The target is heptaprenylglyceryl phosphate synthase from Staphylococcus carnosus: MYDIKKWKHVFKLDPAKTISDEDLDKICMSETDAIIIGGTDNVTEDNVIQLMSRVRRYPLPLVLEISNLESTMPGFDFYFAPMVLNSRDVTYHNGILLEALKEYGHMMDFDEVIFQGYVVLNPDSKVAEKTQANTDIDTQDIEAYALMTDKVYRFPIMYIEYSGTFGDMEKVRAAKDNLEEAHIFYGGGISSISDAKAAAGVADTIVVGNLVYNDIKQALKTVKIKGKS

The starting binder is a nanobody, numbered sequentially rather than by an antibody scheme: EVQLVESGGGLVQPGGSLTLSCAASGSTFISAFMAWYRQAPGKKRELVAEIFWRGLANYMDSVKGRFTISRDNAKNSVYLQMNSLRAEDTAVYYCAAMFKDSDGYWALHWGQGTLVTVSS

Predicted complex (target, then binder):
Amino acid sequence: MYDIKKWKHVFKLDPAKTISDEDLDKICMSETDAIIIGGTDNVTEDNVIQLMSRVRRYPLPLVLEISNLESTMPGFDFYFAPMVLNSRDVTYHNGILLEALKEYGHMMDFDEVIFQGYVVLNPDSKVAEKTQANTDIDTQDIEAYALMTDKVYRFPIMYIEYSGTFGDMEKVRAAKDNLEEAHIFYGGGISSISDAKAAAGVADTIVVGNLVYNDIKQALKTVKIKGKS
Amino acid sequence: EVQLVESGGGLVQPGGSLTLSCAASGSTFISAFMAWYRQAPGKKRELVAEIFWRGLANYMDSVKGRFTISRDNAKNSVYLQMNSLRAEDTAVYYCAAMFKDSDGYWALHWGQGTLVTVSS
Repeated sequence: MYDIKKWKHVFKLDPAKTISDEDLDKICMSETDAIIIGGTDNVTEDNVIQLMSRVRRYPLPLVLEISNLESTMPGFDFYFAPMVLNSRDVTYHNGILLEALKEYGHMMDFDEVIFQGYVVLNPDSKVAEKTQANTDIDTQDIEAYALMTDKVYRFPIMYIEYSGTFGDMEKVRAAKDNLEEAHIFYGGGISSISDAKAAAGVADTIVVGNLVYNDIKQALKTVKIKGKS
Repeated sequence: EVQLVESGGGLVQPGGSLTLSCAASGSTFISAFMAWYRQAPGKKRELVAEIFWRGLANYMDSVKGRFTISRDNAKNSVYLQMNSLRAEDTAVYYCAAMFKDSDGYWALHWGQGTLVTVSS
């Protein structure tokens, strides 16, 4: 079993977006620690399957970020099951999780299903709109979400999502300082090695997504936050 | 520990049909997907068709409408029905399946291959 707590750098690939075989080869042959397959819109069984089969040619840890039941399938090392803590919509808070447990809970391997305290902070993002997130939250709120993740839910991961913009590292640091057991992931707006280094200085794992599609050369450079390894 | 055994290859005339079969043994896990690849002499191995655990199938363009992939999850088996065979379909056909190893790692497993020859 792979150890997620050793991951410093992860690429997130959206199954609804196109990536060439050449670019996928570069991503999968990089020194990234894992690949997450996931997206906000148009995530289907077909496009998840097609991307998974292409990535599985490479000896990497592979994660599915669960967005709906129809696109959930075997073949992944881990399944990220987000609970959007700051959602005003019960569906994205815990409703999708409830339905997943009703349908698959008897057959889940809970060592492979990784529950997340997921916090969406960019008000202008598609994910904030879709999840009805309350992004008007301050540092004290973030500290409480960290405690909620770590001590109340005892989830193994807190995931801070800024999707589309580079976030406030003071808020990420405040979250990390309030996590004893949980591992903190940061995603959103990493557009350079400088951004990647700044995020890696406060988060345990950085997630690079959109940059893969916008500037693959810069995306590949972000792996350097791991140093030589 | 997982073993894939292909059968059904052989010599066939252009326009003819063959059914390839592949049976998996040695795994207690359902495969995420099973596939047929082929390799002609001097060429790279290419994906022909794949089928996922709920039956969704994908095909290379040149075989669409002529080949049909199917699976039997109870037998851990995959089949390729090949109709309207052409000379360019001549290749060694390999079964592949994505299984979880006993160590808990997903890996793509390969069969030994079965030769299909289409000649007039």

The site combines a helical stretch of the target, running from acidic E45 and D46 past hydrophobic I49 and M52 to basic R56 and R57, with the T72 to D77 loop and the N-terminal M1 and Y2. The binder starts with F33, F52 and L56 against the helix, W53 and W106 against the loop, and K100 paired with target E112. All structures here are models, and every effect on binding is predicted by scoring them, not measured.

The first mutant makes two replacements in CDR2, L56R and N58F. The leucine rests on target D46, while the asparagine only grazes target Q50. The pair is superior by the score and becomes the baseline. Binder R56 forms a salt bridge with target D46, and F58 lies against target D46 and Q50. Charge pairing and added burial could both help, but their shares are not separated here.

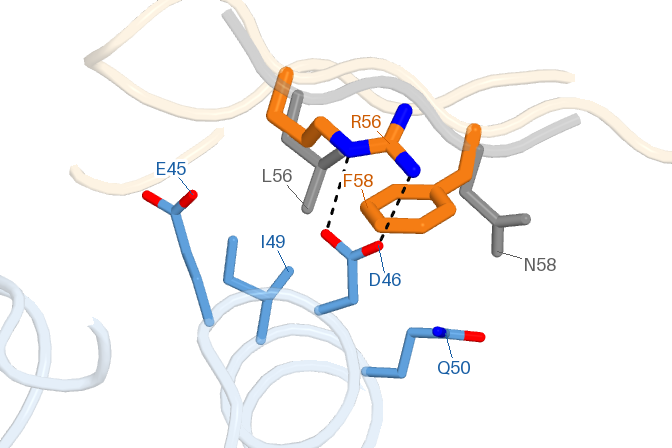
L56R and N58F, with old side chains in gray and new ones in orange, beside target E45, D46, I49 and Q50 in blue. Only one of the repeated predictions is pictured each time, with dashes for its possible hydrogen bonds; the text goes by what most predictions agree on, which may be fewer bonds.

Next come F29N in CDR1 and M98L and Y105R in CDR3. F29 has no lasting contact, M98 touches target R56, and Y105 covers target M1 and Y2. By the score this mutant is far superior, and all three replacements carry forward. N29 makes no steady contact, R105 keeps target Y2, and L98 reaches target G75 as well as R56. Binder F33, K100 and D103 gain contacts with target R56, D109 and M1, respectively, while binder R54 loses target Y104 and W106 loses target R56. Leucine may fit better between helix and loop, though the gain belongs to the set.

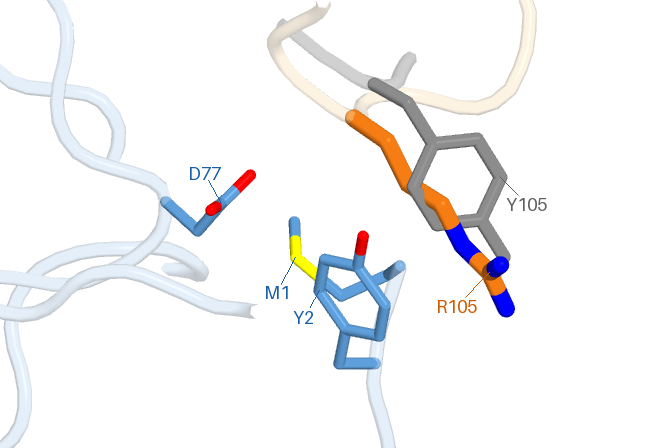
Y105R with target M1, Y2 and D77.

F33E, F58N and W106N exchange three aromatics for polar residues. On the target, F33 contacts M52, S53 and R56, F58 contacts D46, I49 and Q50, and W106 lies along G75 to D77, hydrogen bonding with F76 and D77. The result is far inferior by the score. The binder can no longer be placed reliably, so there are no new contacts to read. Losing so much ring surface probably undermines the hold on both helix and loop.

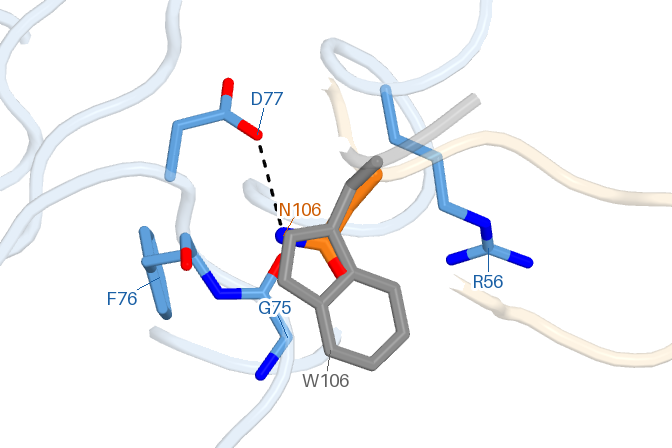
W106N with target R56, G75, F76 and D77.

Another mutant combines F52M, R54G and R105W. Binder F52 sits on target I49 and M52, R54 brushes target E45 and Y104, and R105 touches target Y2. It is inferior by the score, and the baseline stands. The new methionine keeps only I49, and the glycine has no stable partner. W105 spreads over target M1, Y2, D77 and F78, but binder D103 loses its backbone bond to M1, and L98 leaves target G75. The tryptophan's broader contact may not repay these losses.

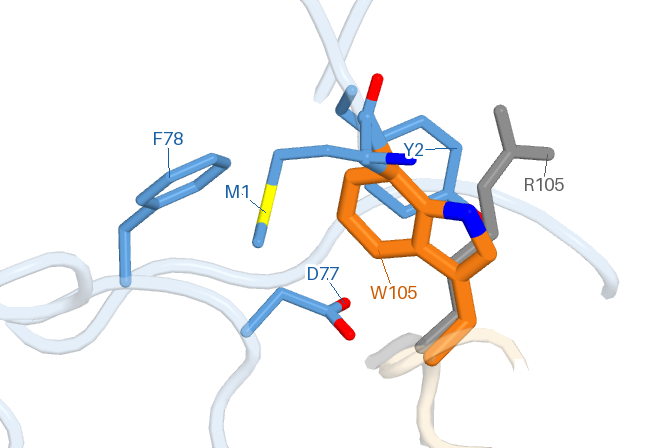
R105W with target M1, Y2, D77 and F78.

R105Y alone restores the original residue where arginine leans on target Y2. The score is essentially unchanged, and R105 stays. Tyrosine contacts target M1 and Y2 and bonds to the M1 backbone, while the bond from binder D103 and the bridge from K100 to target D109 disappear. The two arrangements seem equivalent, which suggests that the earlier large gain owes more to M98L or F29N.

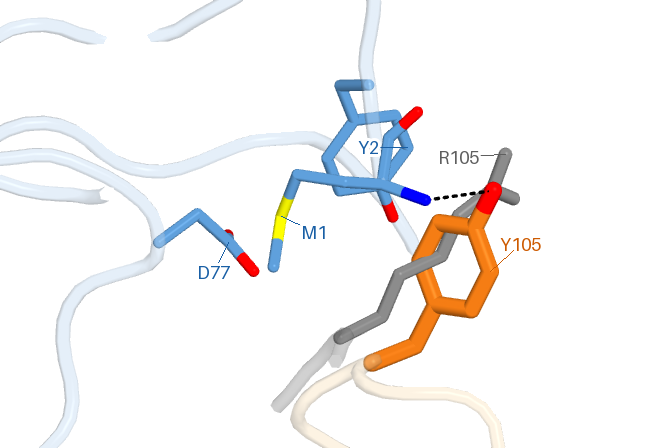
R105Y with target M1, Y2 and D77.

F58N is also a single reversion, at the ring that covers target D46, I49 and Q50. This mutant is inferior by the score. Asparagine touches only Q50, and new contacts elsewhere, including a salt bridge from binder R54 to target E45, do not compensate. The ring's packing appears to matter, at least with arginine at binder position 56.

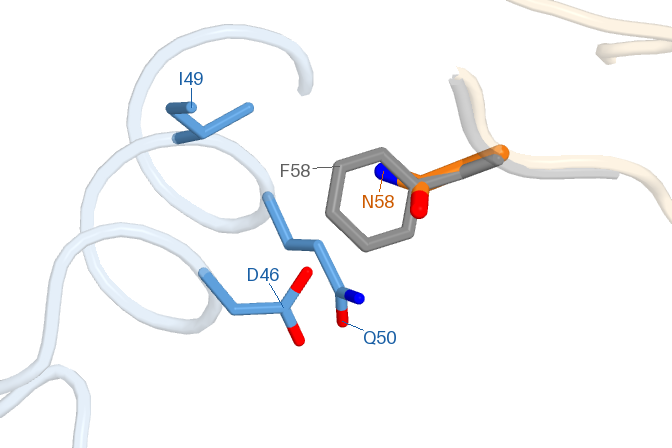
F58N with target D46, I49 and Q50.

In CDR3, W106Q and L108E replace the tryptophan on target G75 to D77 and the leucine against target R56 and R57. By the score the pair is far inferior, and no dependable binding mode emerges. Glutamate might seem a natural partner for two arginines, but their long side chains also offer nonpolar surface for a leucine. Both mutants lacking W106 lose a defined pose, which points to that ring as an anchor, although neither isolates it.

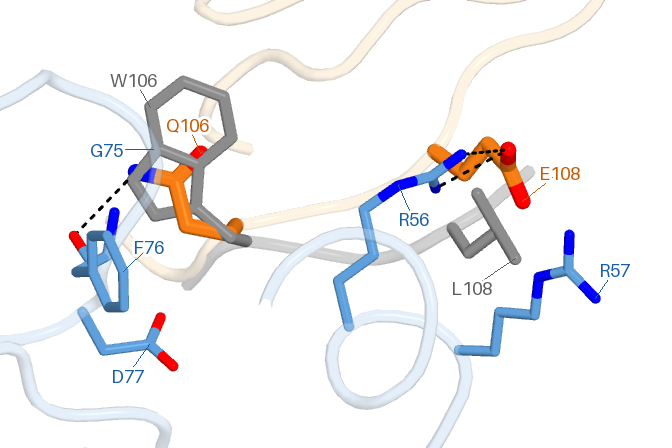
W106Q and L108E with target R56, R57, G75, F76 and D77.

L98N and R105N put amides where the leucine meets target R56 and G75 and the arginine meets target Y2. The mutant proves inferior by the score. N98 hydrogen bonds to target R56 and the G75 backbone, and N105 to the target M1 backbone, while binder F58 loses target I49. Polar groups must shed water to make such bonds, and these short side chains may recover too little of that cost.

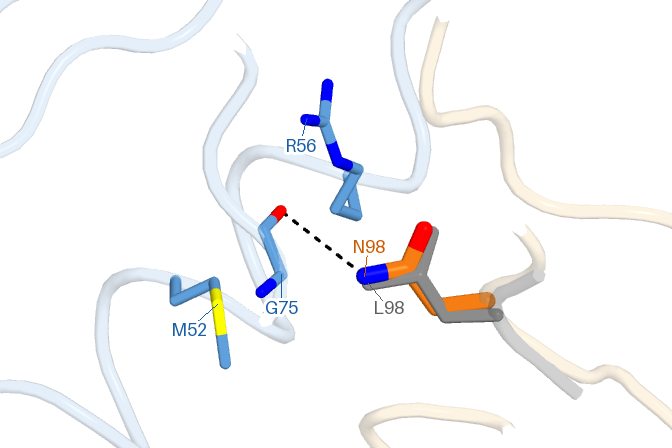
L98N with target M52, R56 and G75.

F52V, F58S and L98E come together. The old residues touch target I49 and M52 from position 52, target D46, I49 and Q50 from 58, and target R56 and G75 from 98. This combination is far inferior by the score. The pose shifts, with V52 on target E45 and I49, S58 disengaged, and E98 against target R56 without a salt bridge. Binder Y37 and E50 also lose target R57 and S53, respectively. Smaller side chains probably support the helix poorly, and a partly buried charge may add to the cost.

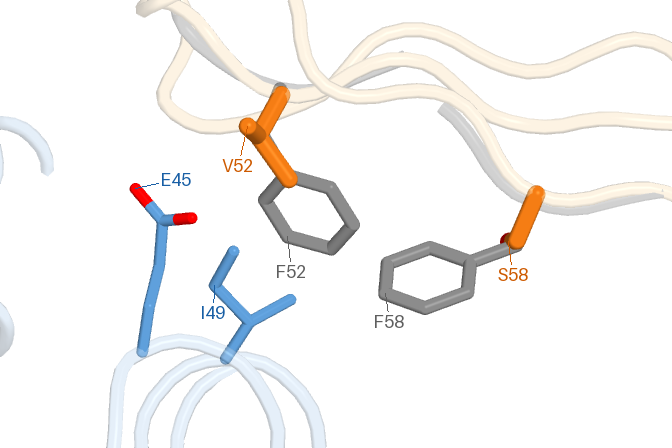
F52V and F58S with target E45 and I49, the old binder laid onto the new pose.

R56L and F58N return both CDR2 positions to their starting residues, removing the salt bridge to target D46 and the ring over target D46, I49 and Q50. The mutant is about level by the score, so the baseline is retained. L56 now settles on target I49, N58 touches target Q50, and binder R54 pairs with target E45. Since F58N alone is inferior, leucine may be covering I49 in the ring's place. The early advantage of the arginine and phenylalanine pair does not show in this background.

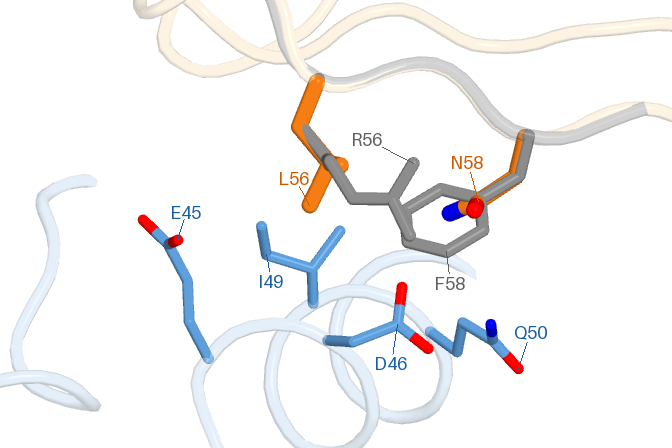
F58N and R56L with target E45, D46, I49 and Q50.

W53Y changes the CDR2 aromatic that rests on target P74. It is superior by the score and joins the baseline. Tyrosine touches the same proline, so the contacts do not explain the gain. A smaller ring may simply sit more comfortably beside the loop.

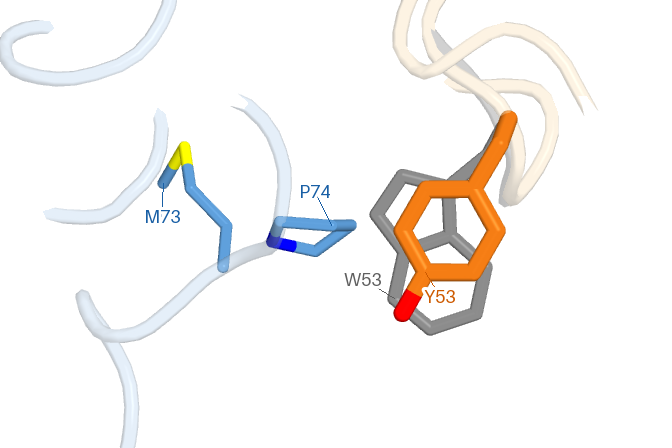
W53Y with target M73 and P74.

R105K keeps the positive charge at the position touching target Y2. The score barely moves, and arginine remains in the baseline. Lysine makes the same contact, although binder F52 loses target M52. As with tyrosine, a side chain long enough to lie against Y2 seems to serve.

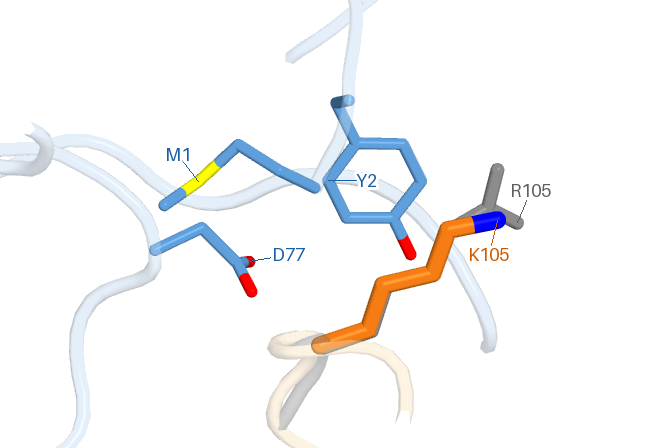
R105K with target M1, Y2 and D77.

F52Y, R54H and L98Q are then combined. In this baseline F52 spans target I49, M52, M73 and P74, R54 forms a salt bridge with target E45, and L98 touches target R56 and G75. By the score the mutant is comparable, and it is not carried forward. Y52 bonds to the target P74 backbone, H54 to target E45, and Q98 to the target G75 backbone, with most packing preserved. Polar groups seem tolerable when the side chain still fills the space, which may distinguish neutral glutamine at 98 from shorter asparagine or charged glutamate.

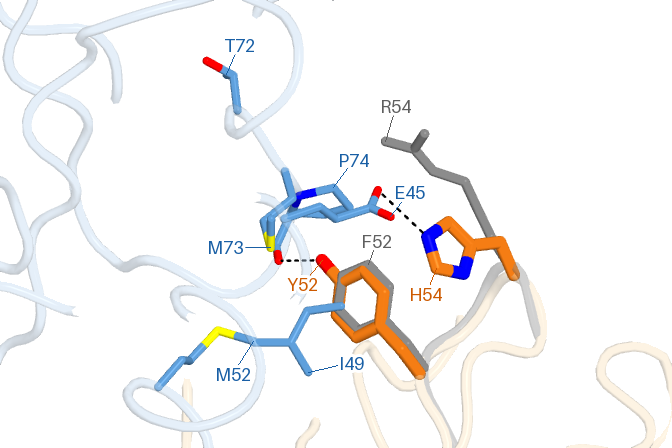
F52Y and R54H with target E45, I49, M52, T72, M73 and P74.

R54N replaces only the arginine paired with target E45. The result is about equal by the score, and R54 is kept. Asparagine scarcely reaches E45, and binder F52 loses target M52, M73 and P74. Binder R56, however, takes over the E45 salt bridge, which may cushion the change.

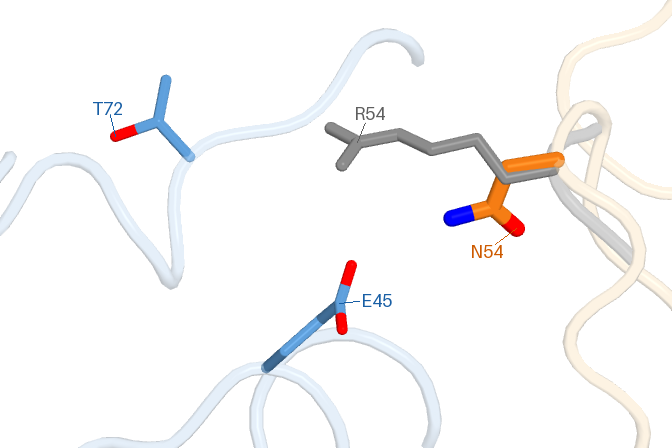
R54N with target E45 and T72.

The best design carries F29N, W53Y, L56R, N58F, M98L and Y105R. It is far superior to the start by the score, with a confidently predicted interface, and its sequence is: EVQLVESGGGLVQPGGSLTLSCAASGSTNISAFMAWYRQAPGKKRELVAEIFYRGRAFYMDSVKGRFTISRDNAKNSVYLQMNSLRAEDTAVYYCAALFKDSDGRWALHWGQGTLVTVSS

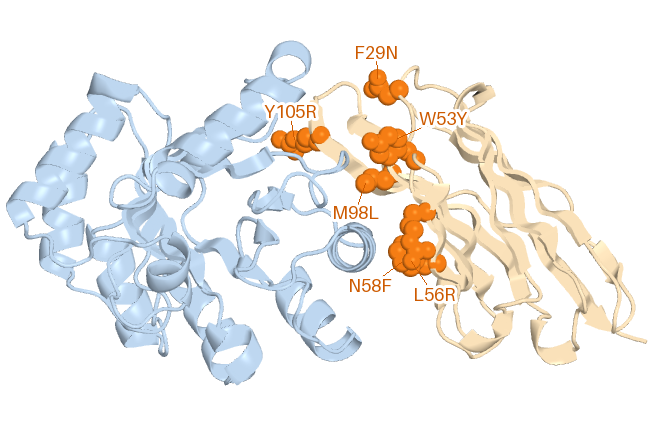
The final complex, with the target in pale blue, the binder in pale orange and the side chains that differ from the start as orange spheres.

The predictions favor a binder that covers this target's helix and adjoining loop with aromatic and aliphatic side chains. On the loop, that means binder W106 along target G75 to D77 and tyrosine rather than tryptophan at 53, the only gain traced to a single replacement. On the helix, it means binder F33, an aromatic at 52, L108 against the target arginines, and cover for target I49 from F58 or L56. Between helix and loop, binder position 98 suits leucine and can accommodate glutamine. Several of these preferences rest on combined replacements.

The rim is more permissive. An arginine at binder 54 or 56 complements target E45 and D46, and position 105 accepts arginine, lysine or tyrosine. The predictions disfavor trading the central aromatics for small or polar residues, and give no support to placing glutamate at binder 33, 98 or 108 merely because target R56 is near. In these models, extra hydrogen bonds are no reliable substitute for close packing.